Nanobody Design Against an OB-Fold Protein from Methanothrix

The target is an OB-fold nucleic acid binding domain protein from an unclassified Methanothrix.

Target sequence: MRNIGYEGKMVVIEGIIETECPSGCWFIVNDDTGSIYVDILPSNFVIPQKRGEDAKVYGEVVIKDGDPMIIGKMVKISGEIYQ

Starting nanobody, numbered sequentially along the chain: EVQLLESGGGLVQAGDSLRLSCAASGRTDSIYSMGWFRQAPGKEREFVAAIKRSDGKTYYADSVKGRFTISRDNAKNTVYLQMNSLKPEDTAIYYCAASRYRAFPGPSDEYVYNYWGQGTQVTVSS

In silico complex, binder last:
């Protein structure tokens, strides 16, 4: 995603899950404008393996090593909510 | 598609140096970072080093810090791994890897790398 906002902003993003950790604690979401890393470990939940599916993510923008990323607070995939 | 080709592996003695190269070809304009992993027989593949395209920041596994140096040649889409003070424990197949993601959990997590080379054998005898 090309422009997700400033550090500390709560956002909703949507895209396709391209890759995720085996335990479902983080994933990368891609749309036509780019990709973004979503870390959900700090929120104490995981998602199942859903590579290739559309996901809607609610979370907080943070900066890691100069690049924006999201701490995910809620993830919706195929009508199922994880939080 | 991106293709990665490693070269420079071989058999050396403990204490020797070796330089690995990895040439990227194909759609290289989307590569954000490149790095090296290695796998010894019967062990899991482990992170060695990585370099970001945007700022040239480098990352190393603790086991190679101070001995290995990763660098790149932007004009050739090539990264190098200079391996000094080699030990028998460095014996492994060394894999070049590339990621198209600008932000990721960390360069040591192999799941963020989209493209992988075939590997080059490094054998360090005592």
């Amino acid at each position: 995603m090309r422009n997700i906002g400033y550090e500390g902003k709560m956002v909703v993003i949507e895209g396709i899950i391209e890759t995720e950790c085996p335990s479902g604690c983080w994933f990368i979401v891609n749309d036509d404008t780019g990709s973004i890393y979503v870390d959900i470990l700090p929120s104490n939940f995981v998602i199942p393996q859903k590579r290739g599916e559309d996901a809607k993510v609610y979370g907080e923008v943070v900066i890691k090593d100069g690049d924006p990323m999201i701490i995910g607070k809620m993830v919706k995939i195929s009508g199922e909510i994880y939080q | 598609e991106v293709q990665l080709l490693e070269s420079g592996g071989g058999l050396v003695q403990a204490g020797d140096s070796l330089r690995l190269s990895c040439a990227a070809s194909g759609r290289t304009d989307s590569i954000y970072s490149m790095g090296w992993f290695r796998q010894a027989p019967g062990k899991e593949r482990e992170f060695v080093a990585a370099i970001k395209r945007s700022d040239g920041k480098t990352y190393y596994a603790d086991s190679v810090k101070g001995r290995f140096t990763i660098s790149r040649d932007n004009a050739k889409n090539t990264v190098y791994l200079q391996m000094n003070s080699l030990k028998p424990e460095d014996t492994a197949i060394y894999y070049c890897a590339a990621s198209r993601y600008r932000a990721f959990p960390g360069p040591s997590d192999e799941y963020v790398y989209n493209y992988w080379g075939q590997g080059t054998q490094v054998t360090v005898s005592s």

Every structure and outcome here comes from a computational prediction, not from a laboratory measurement.

1. The first variant combines R102P, G106R and V112I in CDR3, and its predicted binding is stronger. The starting nanobody has no reliably modelled position on the target, but this one settles into place. Its Arg106 packs against target Trp26 and Tyr37, hydrogen-bonds to Tyr37 and forms a salt bridge with Asp39. Binder Ile112 meets the same two rings, while Pro102 only grazes target Asp67. Covering the aromatic patch plausibly helps, although the three effects cannot be separated. This variant becomes the baseline.

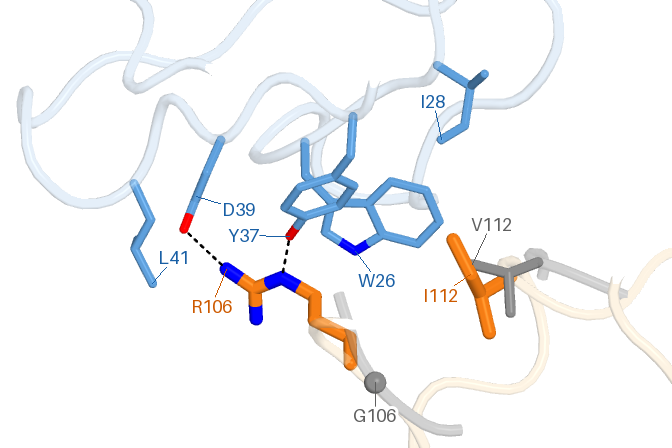
G106R and V112I near target Trp26, Tyr37 and Asp39, with old side chains in gray, new ones in orange and target residues in blue. Dashes in these pictures mark polar contacts in a single prediction; the description keeps to bonds found in a majority of the models.

2. With Y101W, P102H and Y111F in CDR3, predicted affinity decreases. In the baseline, binder Tyr101 hydrogen-bonds to target Glu18 and Thr19 and packs against Glu18 and Ile28, while binder Tyr111 rests on target Pro22 and Trp26. The variant has no dependable pose. Tryptophan is bulkier than tyrosine and lacks its hydroxyl, which may contribute. The baseline stays.

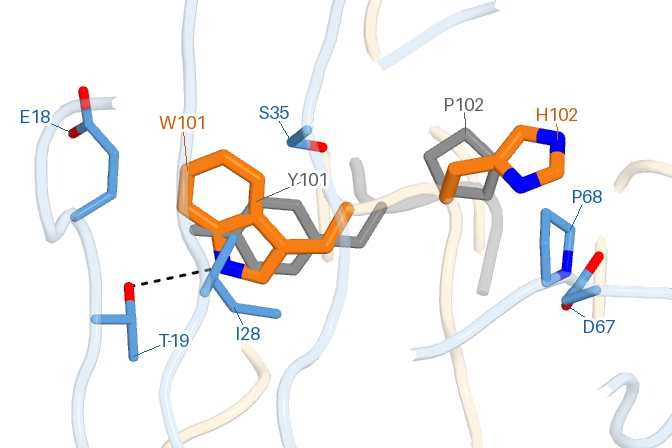
Y101W and P102H near target Glu18, Thr19, Ile28 and Asp67.

3. The CDR3 substitutions A103T, P105V and Y111E are computed to be highly favorable. Binder Thr103 lies against target Tyr37, as alanine did. Val105 keeps proline's packing on target Tyr37 and Lys64 but loses the Met69 contact and a backbone hydrogen bond to Lys64. Glu111 still packs on target Pro22 and Trp26, and its backbone now bonds to Thr19. Elsewhere, binder Tyr32 gains a hydrogen bond to target Asp67, and binder Tyr101 loses its bond to Thr19. These exchanges suggest that the loop seats differently, without singling out one cause. All three substitutions enter the baseline.

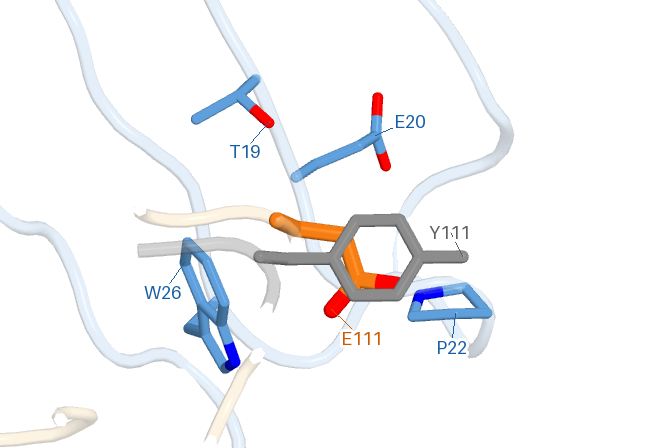
Y111E beside target Thr19, Glu20, Pro22 and Trp26.

4. A variant carrying R100W, F104L and R106Y in CDR3 is predicted to bind far worse. Binder Arg100 had formed a salt bridge with target Glu18, Arg106 had engaged target Trp26 and Tyr37, and Phe104 had just brushed target Asp67. No clear binding arrangement remains. Removing two positive charges from a loop facing an acidic surface is a likely cause, and the substitutions are discarded.

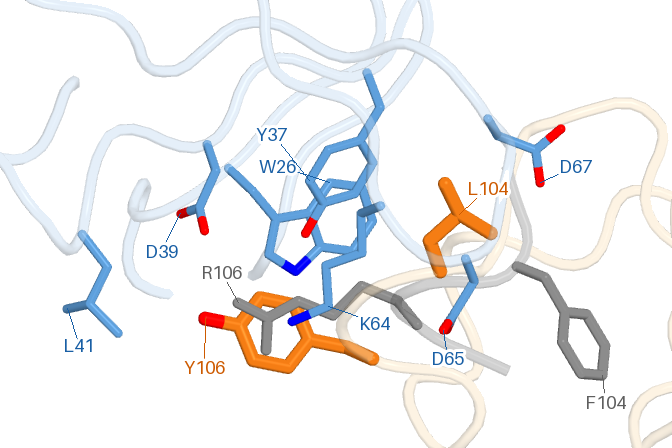
R106Y and F104L near target Trp26, Tyr37, Asp39 and Asp67.

5. Combining K52D in CDR2 with Y101K and P102H in CDR3 makes predicted binding much weaker. Baseline Lys52 forms a salt bridge with target Asp67 and bonds to the backbone of Asp65, so an aspartate here would probably be repelled. The variant also gives up the Tyr101 ring over target Glu18, Thr19 and Ile28, and the Pro102 contact with target Ser35. Its placement is uncertain, and the baseline stands.

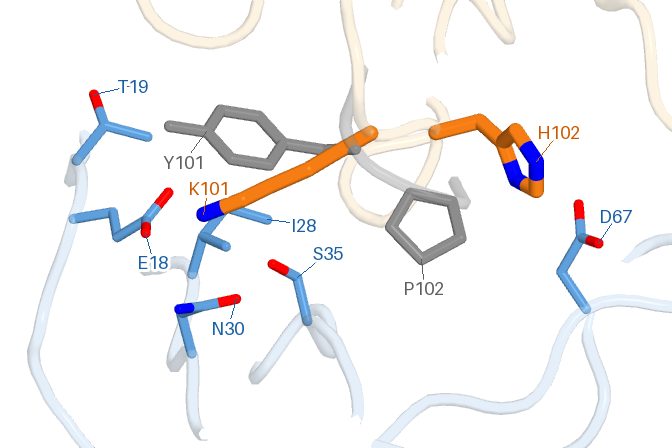
Y101K and P102H, laid onto the baseline pose, near target Glu18, Ile28 and Ser35.

6. The single CDR3 substitution P107K has a positive predicted effect. Neither proline nor lysine makes a lasting contact with the target, so the contacts do not explain the gain. Added positive charge near an acidic surface, or a freer loop backbone, might be responsible. Lys107 joins the baseline.

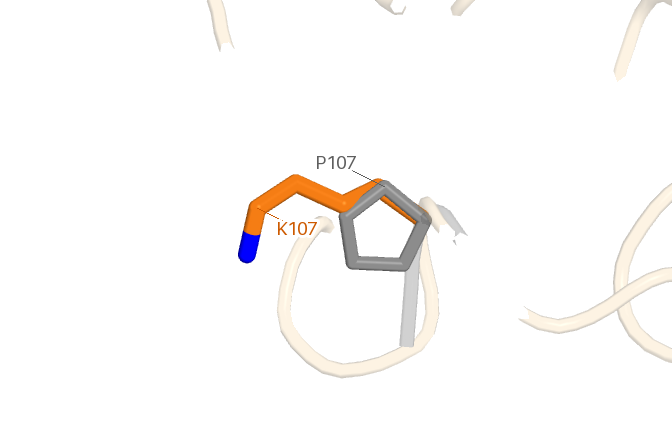
P107K, with no target residue close enough to be drawn.

7. Predicted affinity decreases sharply with R106F in CDR3. Binder Arg106 both packs on target Trp26 and Tyr37 and hydrogen-bonds to Tyr37, whereas the phenylalanine variant cannot be placed with confidence. Arginine's flat, charged end can lie against aromatic rings while donating hydrogen bonds. Phenylalanine offers only a nonpolar surface, which appears insufficient, so arginine stays.

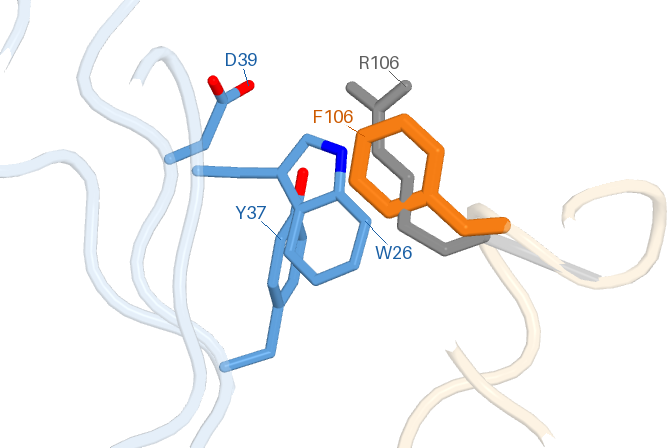
R106F beside target Trp26, Tyr37 and Asp39.

8. Y32F in CDR1, together with F104W and D109N in CDR3, is computed to be very unfavorable. The first substitution removes the hydroxyl through which binder Tyr32 bonds to target Asp67. The second enlarges a ring that rests on target Asp65, and the third neutralizes a side chain lying against target Trp26. Any of them could account for the unresolved pose, and none is kept.

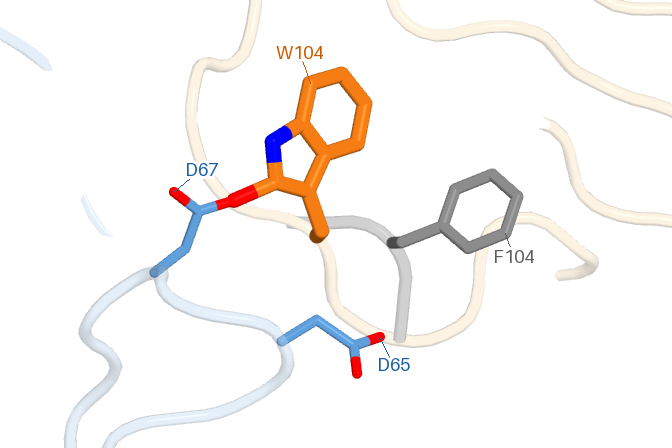
F104W near target Asp65 and Asp67.

9. When Y32F is joined by R100P and Y101R in CDR3, the predicted effect is strongly negative. Three baseline polar links are at stake: binder Tyr32 to target Asp67, and binder Arg100 and Tyr101 to target Glu18. No settled complex emerges. Moving arginine one place along evidently does not make up for the losses, which include tyrosine's broad packing from target Glu18 across to Ser35. The baseline is unchanged.

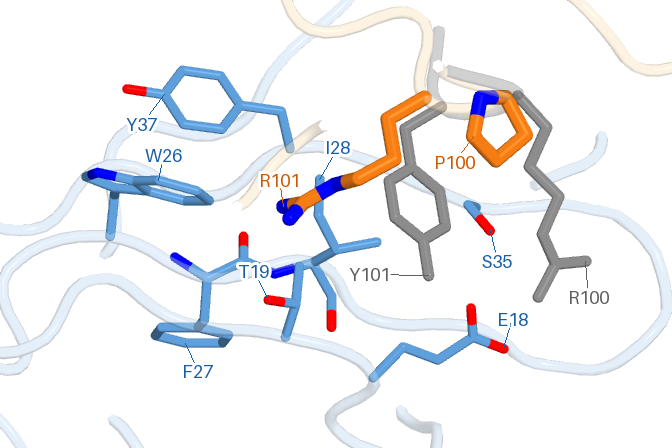
Y101R and R100P, laid onto the baseline pose, near target Glu18, Thr19, Ile28 and Ser35.

10. T103D, F104M and V105L alter three consecutive CDR3 residues, and predicted binding is far weaker. In the baseline, Thr103 and Val105 both touch target Tyr37, Val105 also meets target Lys64, and Phe104 covers target Asp65. The variant lacks a trustworthy pose. Threonine and valine are compact and branch near the backbone, so a charged aspartate and a longer leucine may fit poorly. The substitutions are dropped.

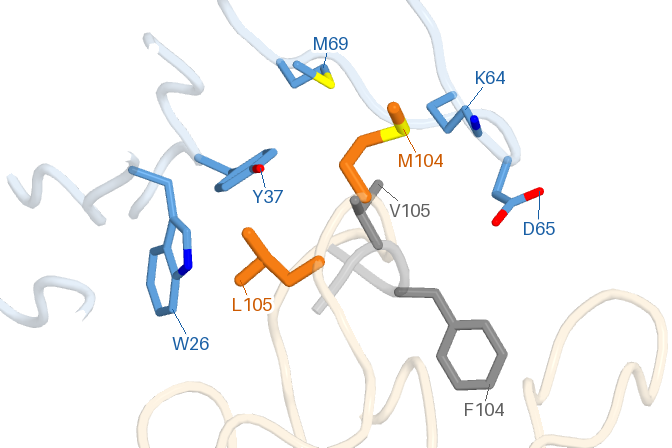
V105L and F104M near target Tyr37, Lys64 and Asp65.

11. P102R, V105P and R106G restore three starting CDR3 residues, and predicted affinity decreases greatly. The replaced residues had packed on target Ser35 (Pro102), Tyr37 and Lys64 (Val105), and Trp26 and Tyr37 (Arg106). Like the starting nanobody, this variant finds no definite position. Proline at 105 was compatible with a pose in variant 1, so suspicion falls more on the other two reversals. The baseline is retained.

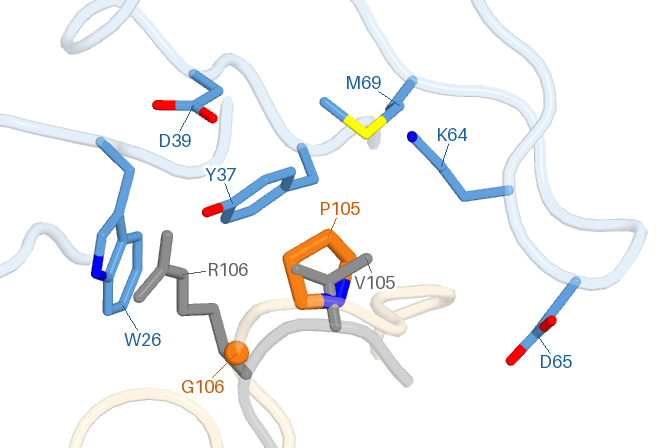
V105P and R106G near target Trp26, Tyr37, Lys64 and Met69.

12. With K52I in CDR2 and R100F and V105Y in CDR3, the nanobody is predicted to bind much worse. Hydrophobic side chains cannot reproduce the salt bridges from binder Lys52 to target Asp67 and from binder Arg100 to target Glu18. Tyrosine may also crowd the space valine occupies against target Tyr37 and Lys64. The modelled arrangement is unreliable, and the variant is set aside.

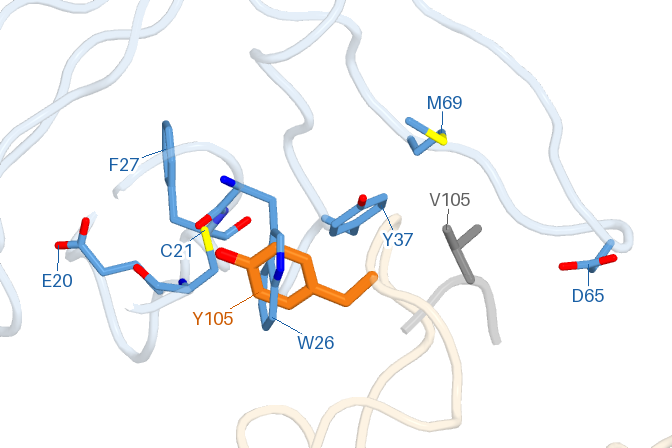
V105Y, laid onto the baseline pose, near target Trp26, Tyr37 and Met69.

13. On its own, R106G in CDR3 has a large negative predicted effect. A pose survives, but glycine makes only glancing contact with target Tyr37, losing arginine's hydrogen bond and its packing on Trp26. Binder Tyr101 also leaves target Ser35. New contacts appear from binder Lys57, Phe104 and Val105 to target Asp65, Asp67 and Met69, respectively, yet they do not compensate. Together with variant 7, this suggests that position 106 needs both reach and polar character. Arg106 remains.

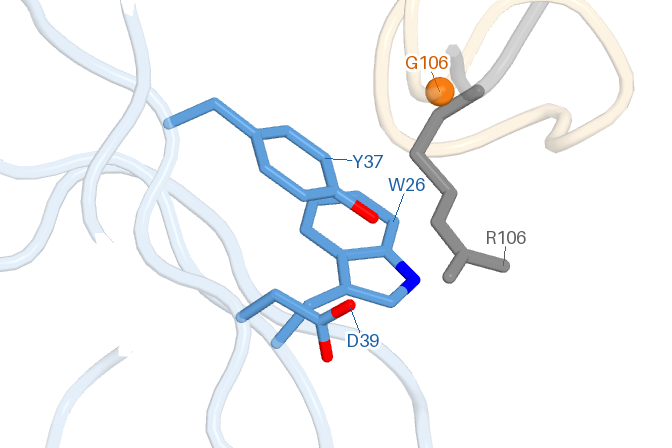
R106G beside target Trp26, Tyr37 and Asp39.

14. The lone CDR2 substitution K52M is computed to be highly unfavorable. Methionine is about as long and flexible as lysine, but it has no amino group to pair with target Asp67 or bond to the backbone of Asp65. No convincing pose is found. Lysine's charged tip therefore seems to be what matters, consistent with variants 5 and 12, and Lys52 is kept.

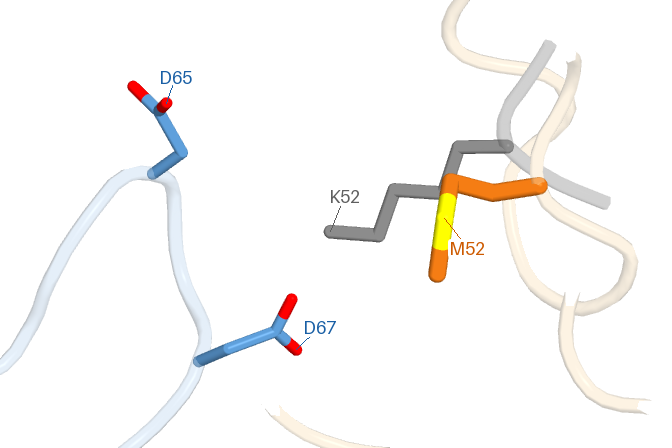
K52M beside target Asp65 and Asp67.

15. For Y32M in CDR1 with Y101F and I112F in CDR3, predicted binding is much weaker. Binder Met32 makes no persistent contact where tyrosine had bonded to target Asp67. Phe101 still packs on target Glu18, Thr19 and Ile28 but loses the Glu18 hydrogen bond and the Ser35 contact. Phe112 only skims target Trp26, whereas isoleucine had packed on both Trp26 and Ile28. Lost hydroxyls and a poorer fit probably both contribute, and the baseline holds.

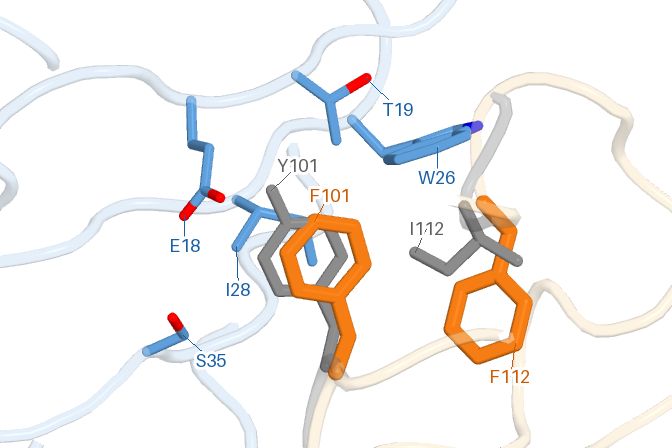
Y101F and I112F near target Glu18, Thr19, Trp26 and Ile28.

16. Y32I alone, in CDR1, decreases predicted affinity steeply. Binder Tyr32 had packed against and hydrogen-bonded to target Asp67, and without it the nanobody's position is in doubt. Every variant with phenylalanine or methionine here also fares poorly, which points to the hydroxyl, although isoleucine removes the ring too. Tyrosine stays.

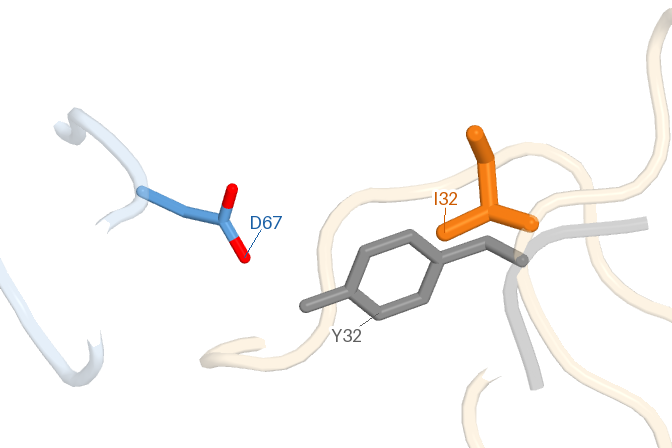
Y32I beside target Asp67.

17. A variant with Y32F in CDR1, K57D in CDR2 and T103A in CDR3 is predicted to bind far worse. Baseline Lys57 forms a salt bridge with target Asp65, and aspartate replaces that attraction with probable repulsion. The Tyr32 hydroxyl facing target Asp67 is also removed, and the side chain at 103 against target Tyr37 shrinks. No firm pose results, so the individual costs are unknown. The baseline stays.

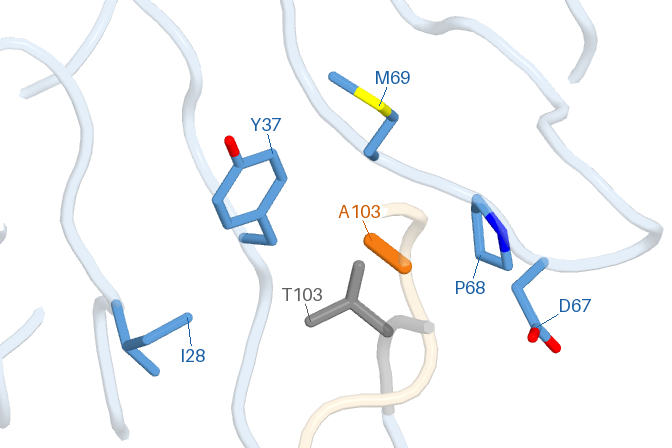
T103A near target Ile28, Tyr37 and Asp67.

18. The predicted effect of R53W in CDR2 with E111G and I112V in CDR3 is strongly negative. Binder position 53 has no regular target contact before or after. Gly111 preserves the backbone hydrogen bond to target Thr19 but loses glutamate's packing on Pro22 and Trp26. Val112, one carbon smaller than isoleucine, no longer holds contact with target Trp26 or Ile28. Uncovering this hydrophobic surface is the likeliest explanation, and the variant is not adopted.

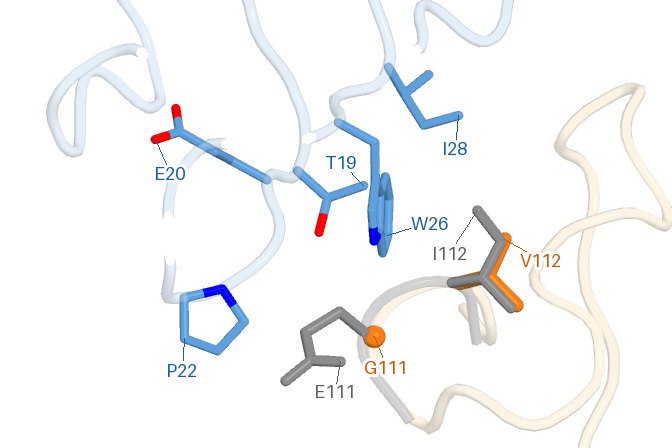
E111G and I112V near target Thr19, Pro22, Trp26 and Ile28.

19. R100Y, F104N and R106I in CDR3 are computed to be very unfavorable. They replace the salt bridge partner of target Glu18, the ring lying on target Asp65 and the arginine engaging target Trp26 and Tyr37. The complex becomes ill-defined. As in variant 4, losing both arginines is a plausible cause, and the baseline is left as it is.

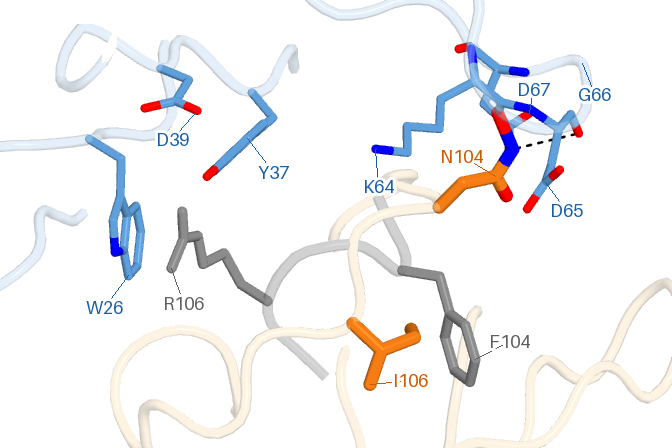
R106I and F104N near target Trp26, Tyr37, Asp39 and Asp65.

The best design overall is variant 6, which carries R102P, A103T, P105V, G106R, P107K, Y111E and V112I. It is predicted to bind far better than the starting nanobody, and its interface is modelled with confidence.

Final sequence: EVQLLESGGGLVQAGDSLRLSCAASGRTDSIYSMGWFRQAPGKEREFVAAIKRSDGKTYYADSVKGRFTISRDNAKNTVYLQMNSLKPEDTAIYYCAASRYPTFVRKSDEEIYNYWGQGTQVTVSS

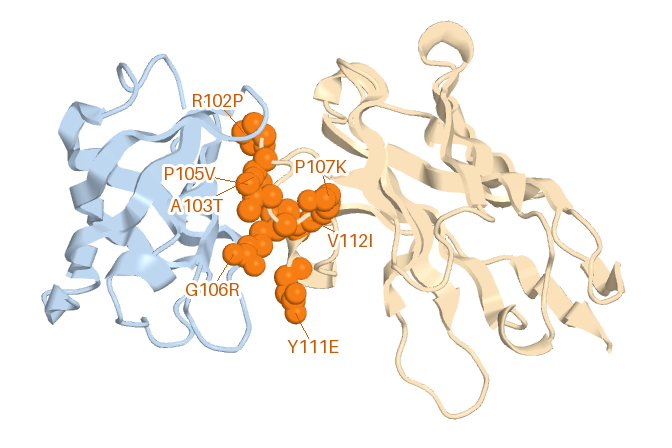
The final complex, with the target in pale blue, the binder in pale orange and side chains that differ from the start as orange spheres.

The predictions favor a binder that covers the target's aromatic patch and supplies partners for the acidic residues around it. On the strands bearing target Trp26, Ile28 and Tyr37, they favor arginine at binder position 106, which combines packing with hydrogen bonding. Around it sit compact Thr103 and Val105 against Tyr37, Ile112 against Trp26 and Ile28, and Asp109 and Glu111 against Trp26.

At the target's Asp65 and Asp67 loop region, the preferred binder residues are lysines at 52 and 57 and a tyrosine at 32, with Phe104 providing packing. Target Glu18 is best met by binder Arg100 and Tyr101. Lysine is also favored at 107, despite making no steady contact. Single substitutions support the choices at 32, 52, 106 and 107, while the others rest on contacts and grouped changes.

The predictions argue against replacing these charged or hydroxyl-bearing side chains with purely hydrophobic ones, placing acidic residues opposite the target's aspartates, or shrinking the side chains that cover Trp26.